The binding site on CueR, a helix-turn-helix transcriptional regulator from Betaproteobacteria, places charged side chains and exposed backbone beside nonpolar surface. A binder must cover this mixed surface while compensating the polar groups it removes from water. Here a 65-residue minibinder is mutated stepwise, and each design is compared with the parent sequence, the best found up to that point. All structures and binding effects are model predictions and may differ from what experiments would show.

Target sequence: MSTTYSISDLAKEFDLTTRAIRFYEDLGLLQPERTGPGGRNRVYSGRDRTRLKLTLRAKRLGLSLTEAKDIIEMYDSPRDTGAQLQKFLDVLAAHRKQVEEQMADLQANLDEIKVHQREAKALLAKSELKISKPAAKTPTAKPAAKAAGKKTA

Starting binder sequence: SRERVERLMRQLRREFGAEFGSDVDEHIAEVRRALDDGDIDDDEAIARIRTLFQRFFMAETFLRL

The two are predicted to dock like this:
């Protein structure tokens, strides 16, 4: 007994518009059966639900439409091959690199925050002790802030 | 053996049923149909089920990225 889904079922489950689901079908990423007058009713299979999940994940990872279709074809293929596994490894490597870059950005932001905290604590301490104003020789915060902003371009 | 075929089908459902639902059941039904029709034997069914394990494992891994 195969479970089938309407376009509304999928739109609700995945928080999509029905237009988005039709768009994915037009691109060949989903392959529903057409039923009813003029083929107006779309019937999605469990495989189509999986294809949609893979499509949304590929989009979230920033993969191209061609790359997304390659992932779905790896899933759809009746046989596993070394070429398909190599493509999968390439996707994993690209994602790993992206995560590593995000971690580096977060670390730089954290380092900048630590510099600002040290500077503020030093100023607070001098204000409380009424010691002469020392030169502001703490590391400047500006270079760290600029470095953090460059990765988004 | 047929017992091993049934055990692997149950394992496939157990490992991937929650994430992939009826997709797993549709693939299992295709293997059962081919067995029932005499198009494949138990060894071929085992090979297809192992391919399904790899397929769903790769899909699950990709979804968790």
């Amino acid at each position: 007994m195969s479970t089938t889904y309407s376009i509304s079922d999928l739109a609700k489950e995945f928080d999509l518009t029905t237009r988005a689901i039709r768009f994915y079908e037009d691109l060949g990423l989903l392959q529903p059966e057409r039923t009813g007058p003029g083929g107006r009713n779309r019937v999605y299979s469990g495989r189509d639900r999986t294809r949609l999940k893979l499509t949304l994940r590929a989009k979230r990872l920033g993969l191209s439409l061609t790359e997304a279709k390659d992932i779905i074809e790896m899933y759809d293929s009746p046989r596993d091959t070394g070429a398909q596994l190599q493509k999968f490894l390439d996707v994993l490597a690209a994602h790993r690199k992206q995560v590593e870059e995000q971690m580096a950005d977060l670390q730089a932001n954290l380092d900048e925050i630590k510099v600002h905290q040290r500077e503020a604590k030093a100023l607070l301490a001098k204000s409380e002790l009424k010691i002469s104003k020392p030169a502001a020789k703490t590391p400047t915060a500006k270079p760290a802030a600029k470095a953090a902003g460059k990765k988004t371009a | 053996s047929r017992e091993r075929v049934e055990r692997l089908m149950r394992q496939l459902r157990r490992e991937f049923g929650a994430e992939f639902g009826s997709d797993v059941d549709e693939h299992i039904a295709e293997v059962r149909r081919a067995l029932d029709d005499g198009d494949i034997d138990d060894d071929e069914a085992i090979a297809r089920i192992r391919t399904l394990f790899q397929r769903f494992f790769m899909a699950e891994t990709f979804l968790r990225l």

## Design 1

Binder Phe56 to Val is paired with Leu65 to Ile. Phe56 rests on target Tyr75, while Leu65 contacts target Leu61 and Leu92 and hydrogen-bonds through its backbone to Arg57. The variant is predicted to perform worse than the parent sequence and is dropped. No reliable pose emerges, so poorer packing by the β-branched replacements is only a possibility.

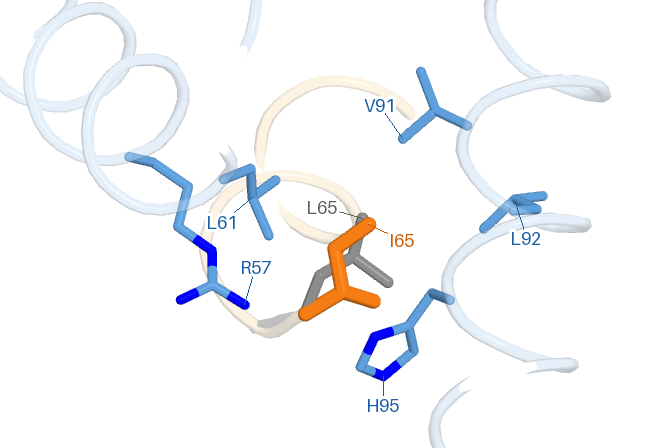
Binder Leu65 to Ile (old side chain gray, new orange) with target Arg57, Leu61 and Leu92 (blue). Dashes in these pictures mark polar contacts in a single prediction; the text counts only contacts that most of the models share.

## Design 2

The binder receives Glu3 to Ala, His27 to Arg and Thr61 to Ile. Glu3 has no lasting contact, His27 lies against target Arg47, and Thr61 against target Phe88. Together the mutations improve predicted binding and are carried forward. Arg27 stays beside Arg47 despite their like charges, adding packing and a hydrogen bond with target Tyr75 and a salt bridge to Asp76. Ala3 and Ile61 lack steady contacts, making Arg27 the likeliest contributor, though it is not isolated here.

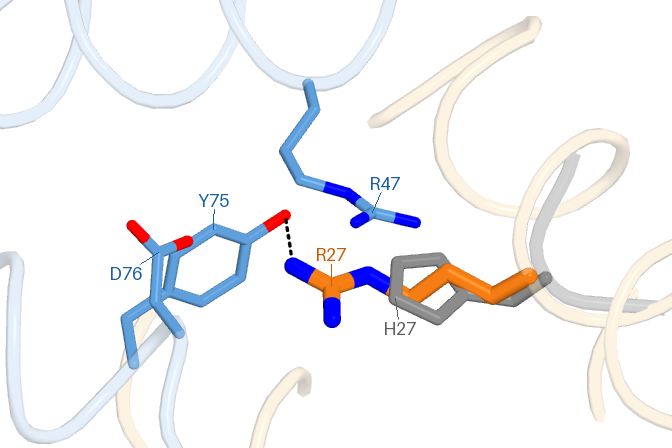
Binder His27 to Arg with target Arg47, Tyr75 and Asp76.

## Design 3

Binder Gln54 to Ser and Ala59 to Leu replace, respectively, a hydrogen-bond partner of target Thr81 and a neighbor of target Tyr75. Predicted affinity goes down, and the parent sequence stands. Ser54 loses the hydrogen bond. Leu59 reaches target Leu54 and Tyr75, but binder Phe56 leaves that tyrosine, suggesting crowding.

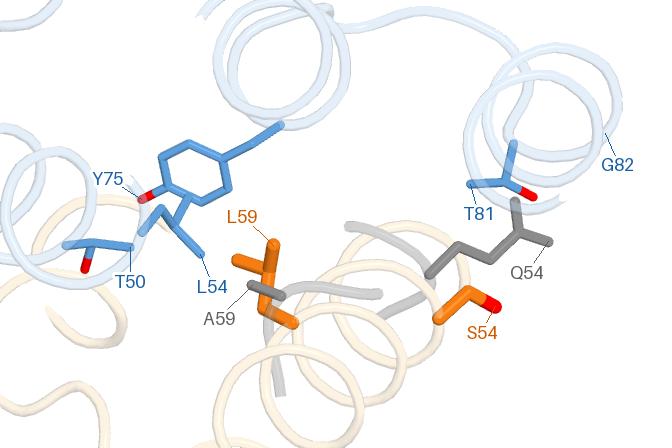
Binder Ala59 to Leu and Gln54 to Ser with target Leu54, Tyr75 and Thr81.

## Design 4

Binder Glu15 to Arg accompanies Arg64 to Ser. Glu15 has no steady contact, and Arg64 only grazes target Arg57. The pair makes the binder bind better in the model and is kept. Neither position engages further, although binder Phe62 trades target Phe88 for Val91 and binder Leu65 gains target His95. These shifts do not clearly explain the gain.

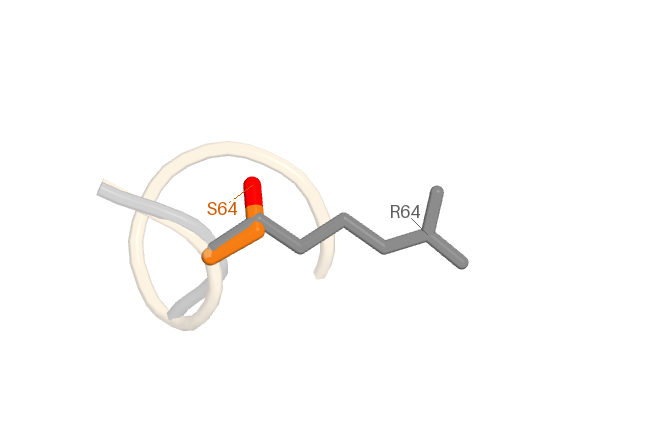
Binder Arg64 to Ser, with no target residue near enough to draw.

## Design 5

Binder Arg27 to Trp is combined with Leu63 to Ala. Arg27 contacts target Arg47 and Tyr75, and Leu63 sits against target Lys53, Leu54 and Arg57. Predicted binding suffers greatly, and the pair is discarded. Trp27 retains Arg47 packing and the Tyr75 hydrogen bond, whereas Ala63 merely brushes Arg57. Lost leucine packing is a plausible cause, but either mutation may contribute.

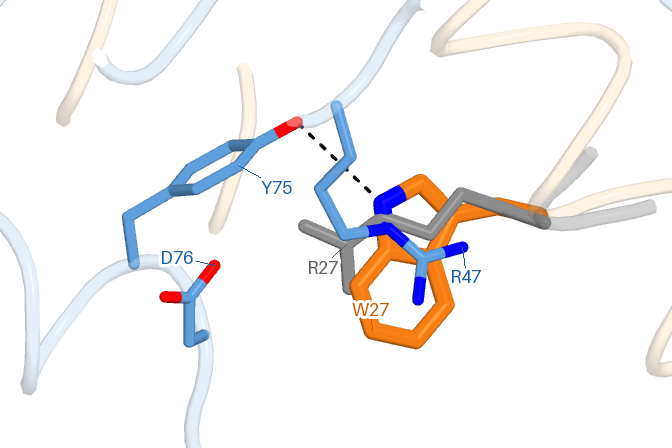
Binder Arg27 to Trp with target Arg47, Tyr75 and Asp76.

## Design 6

Binder Asp25 to Leu alters a residue that skims target Ser2. Essentially no effect on affinity is expected, and the parent sequence stays. Leu25 makes no lasting contact, consistent with a peripheral position.

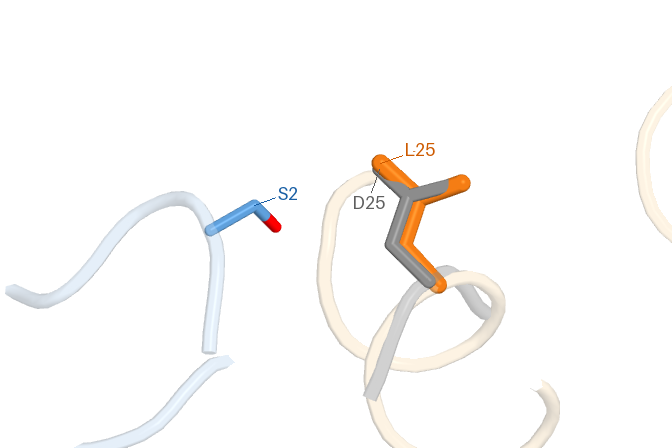
Binder Asp25 to Leu with target Ser2.

## Design 7

Binder Arg27 to His reverts the residue contacting target Arg47 and Tyr75. The variant is predicted to perform worse than the parent sequence and is set aside. His27 touches and hydrogen-bonds to Arg47 but no longer meets Tyr75. This single mutation supports arginine here, probably for its longer reach.

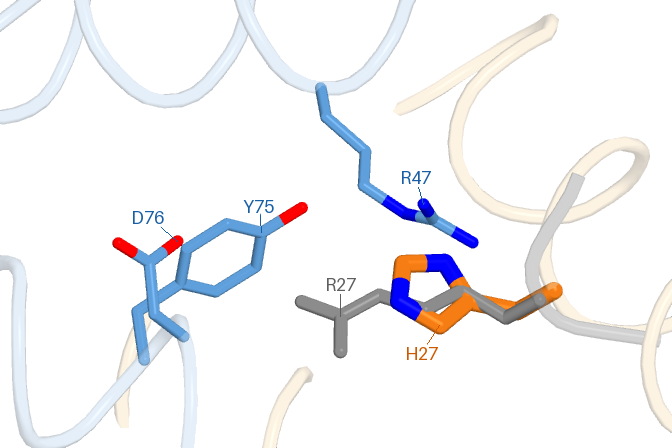
Binder Arg27 to His with target Arg47, Tyr75 and Asp76.

## Design 8

The binder takes Glu19 to Trp, Arg55 to Tyr and Leu63 to Asp. Glu19 forms a salt bridge with target Lys53, Arg55 contacts target Tyr75 and the backbone of Ser77 and Pro78, and Leu63 meets target Lys53, Leu54 and Arg57. The mutations severely impair predicted binding and are dropped. The model finds no dependable pose. Removing polar links and placing charge against nonpolar surface could both contribute.

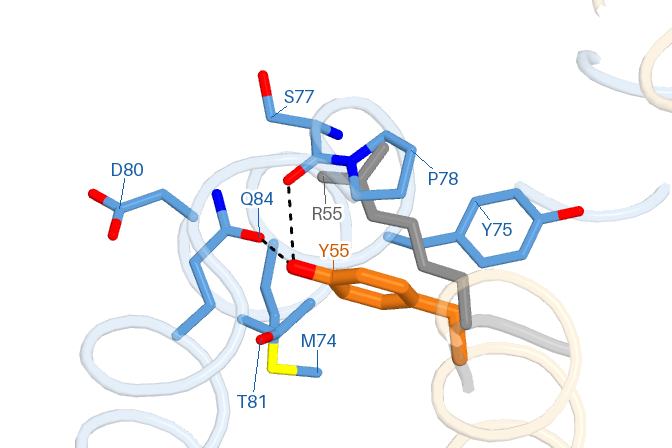
Binder Arg55 to Tyr with target Met74, Tyr75, Ser77 and Pro78.

## Design 9

Binder Thr51 to Ser and Phe53 to Lys change residues without steady target contacts. Predicted affinity goes up, and both enter the parent sequence. Ser51 just reaches target Pro78, and the new lysine finds no partner, so the contacts leave the gain unexplained.

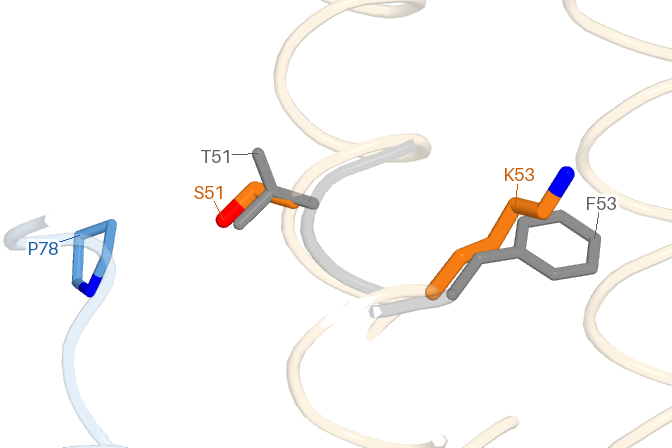
Binder Thr51 to Ser and Phe53 to Lys with target Pro78.

## Design 10

Binder Glu26 to Ser shortens a residue that touches target Ser2 and Ser45 and hydrogen-bonds to the backbone of Gly46 and Arg47. The mutation weakens modelled binding and is not kept. Ser26 only grazes Arg47, and a new salt bridge from binder Asp23 to that arginine apparently fails to compensate. Glutamate probably suits this spot because a carboxylate can cap the free backbone NH groups at the start of a helix.

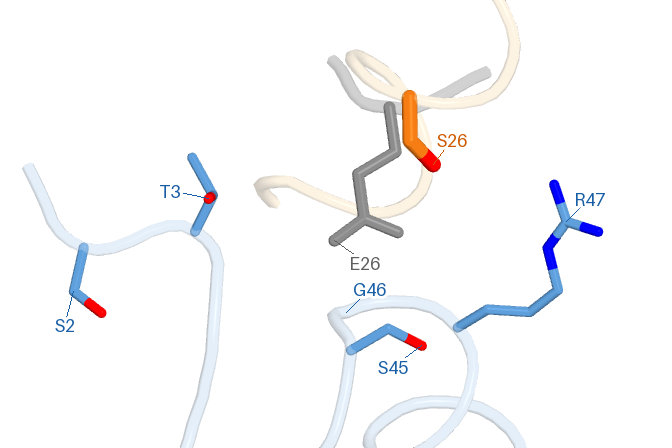
Binder Glu26 to Ser with target Ser45, Gly46 and Arg47.

## Design 11

Binder Gln54 to Asp, Ile61 to Thr and Leu65 to Tyr come together. Gln54 brushes target Leu85, Ile61 meets target Phe88, and Leu65 lies against target Leu61, Leu92 and His95. Predicted binding suffers, so the parent sequence remains. Asp54 and Thr61 disengage, while Tyr65 keeps only Leu61 and its backbone hydrogen bond to target Arg57. Reduced nonpolar contact is a likely reason.

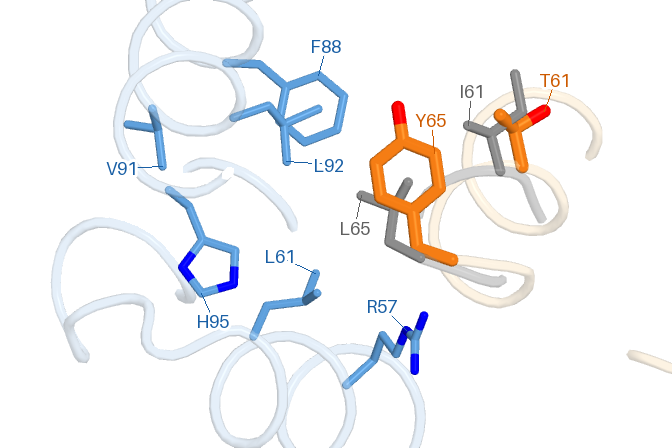
Binder Leu65 to Tyr and Ile61 to Thr with target Leu61, Phe88, Leu92 and His95.

## Design 12

The binder mutations are Asp23 to Tyr, Leu63 to Asp and Ser64 to Tyr. Asp23 hydrogen-bonds to target Thr50 and Tyr75, Leu63 contacts target Lys53 and Leu54, and Ser64 skims target Arg57. The expected effect on affinity is strongly detrimental, and none is retained. No reliable pose results. A bulky ring at 23 or a charge at 63 may disrupt the fit, but their effects cannot be separated.

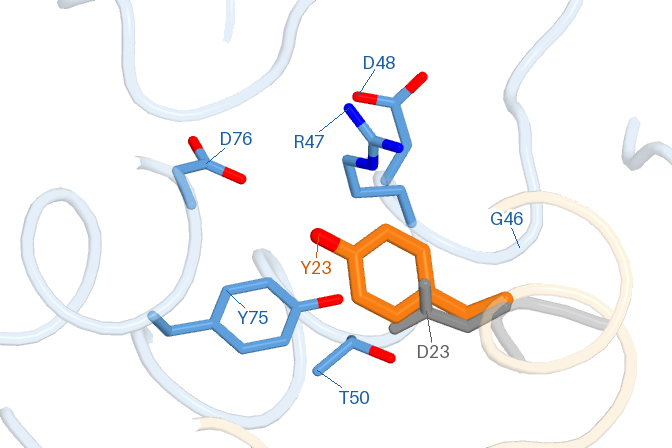
Binder Asp23 to Tyr, laid onto the parent pose, with target Gly46, Arg47, Thr50 and Tyr75.

## Design 13

Binder Leu12 to Phe enlarges a first-helix residue with no lasting target contact. The variant is predicted to outperform the parent sequence and replaces it. Phe12 also stays off the target, while binder Arg27 exchanges packing against target Tyr75 for a salt bridge with Asp76. The benefit may be indirect, perhaps through the binder's internal packing.

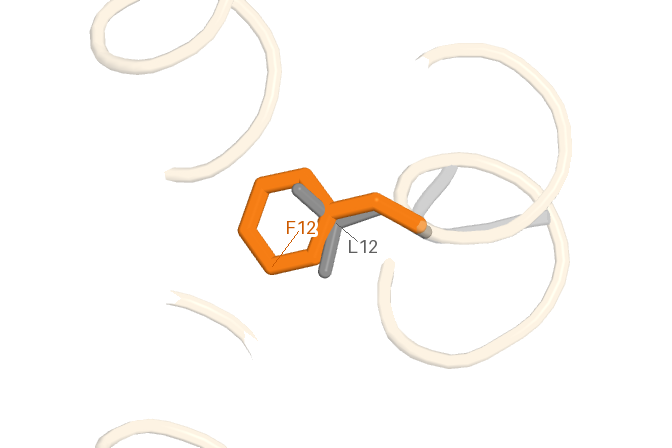
Binder Leu12 to Phe, with no target residue near enough to draw.

## Design 14

Binder Glu26 to Leu and Phe56 to Leu replace, respectively, a hydrogen-bond partner of the target's Gly46 and Arg47 backbone and a ring against target Tyr75. They sharply impair predicted binding and are discarded. Leu56 still meets Tyr75, but Leu26 only rests against target Ser2 and Gly46. The lost hydrogen bonds probably matter, as in design 10, and the lost ring may add to the cost.

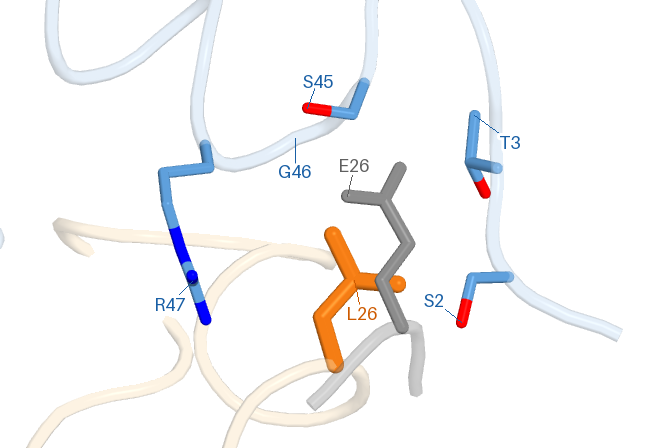
Binder Glu26 to Leu with target Ser2, Gly46 and Arg47.

## Design 15

Binder Ile61 to Met changes a residue resting on target Phe88. Predicted affinity stays about the same, and isoleucine is retained. Met61 touches Phe88 only lightly, suggesting that close packing here is not essential.

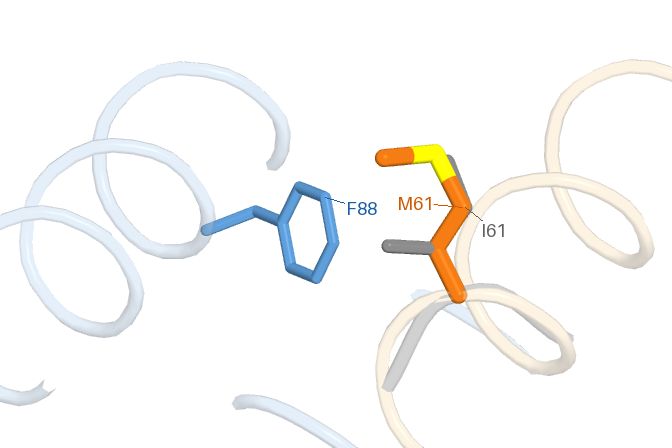
Binder Ile61 to Met with target Phe88.

## Design 16

Binder Glu19 to Leu accompanies Leu63 to Phe. Glu19 pairs with target Lys53, while Leu63 contacts target Lys53 and Leu54 and makes a backbone hydrogen bond to Arg57. The variant binds far worse in the model and is dropped. Leu19 loses the salt bridge, and Phe63 keeps its packing but loses the Arg57 bond. Either loss could underlie the decline.

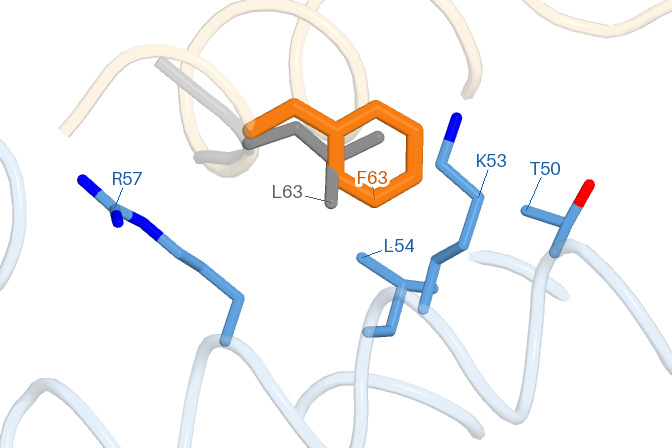
Binder Leu63 to Phe with target Lys53, Leu54 and Arg57.

## Design 17

Binder Gln54 to Thr is paired with Phe57 to Ala. Gln54 grazes target Thr81 and Leu85, and Phe57 has no steady contact. Predicted binding is essentially unaffected, and the parent sequence stands. Neither new residue engages the target, suggesting that both positions contribute little.

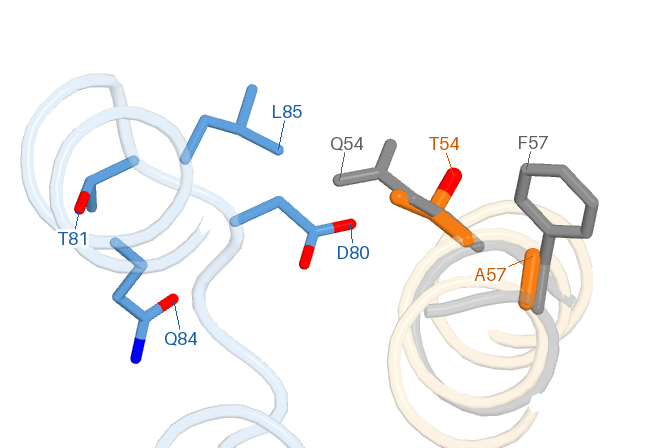
Binder Gln54 to Thr and Phe57 to Ala with target Thr81, Gln84 and Leu85.

## Design 18

Binder Glu26 to Asn and Glu30 to Gln turn acids into amides. Glu26 bonds to the backbone of target Gly46 and Arg47, and Glu30 forms a salt bridge with Arg47. The expected effect on affinity is detrimental, and neither is kept. Asn26 makes only glancing contacts and Gln30 no steady ones, suggesting that this region favors carboxylates.

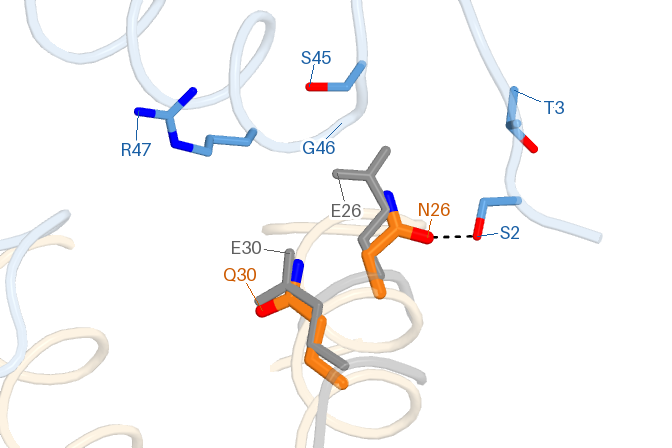
Binder Glu26 to Asn and Glu30 to Gln with target Ser2, Gly46 and Arg47.

## What the predictions favor

Design 13 is the best overall, with a confidently modelled interface and far better predicted binding than the start. It carries Glu3 to Ala, Leu12 to Phe, Glu15 to Arg, His27 to Arg, Thr51 to Ser, Phe53 to Lys, Thr61 to Ile and Arg64 to Ser.

Final binder sequence: SRARVERLMRQFRRRFGAEFGSDVDERIAEVRRALDDGDIDDDEAIARIRSLKQRFFMAEIFLSL

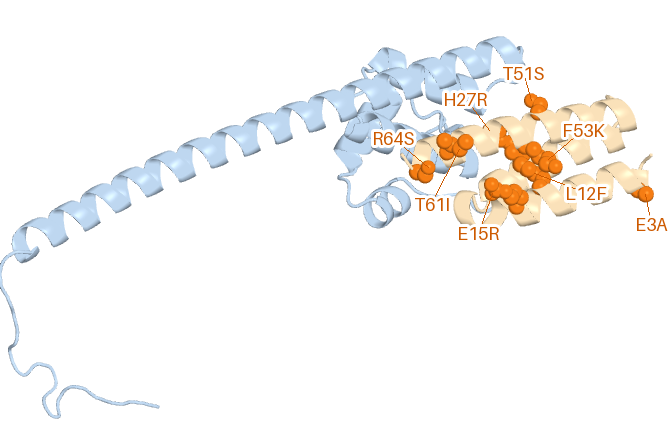
The final complex, with the target pale blue, the binder pale orange and side chains that differ from the start as orange spheres.

On the polar side, the predictions favor acidic binder residues: Glu19 for target Lys53, Asp23 for target Thr50 and Tyr75, Glu26 for the target backbone at Gly46 and Arg47, and Glu30 for target Arg47. Binder Arg27 reaches target Tyr75 and Asp76, whose backbone also bonds to binder Arg55. Of these, only Glu26 and Arg27 are supported by single mutations.

On the nonpolar side, binder Phe56 and a small Ala59 cover target Tyr75, binder Leu63 fits against target Lys53 and Leu54, and binder Leu65 meets target Leu61 and Leu92. Binder Met58 and Phe62 also make broad hydrophobic contact, although neither is varied.

The predictions disfavor shortening or neutralizing binder Glu26 and returning Arg27 to histidine. With less certainty, because the mutations come in groups, they also disfavor removing the other interface acids, enlarging Ala59, or replacing Arg55, Phe56, Leu65 and especially Leu63 of the binder.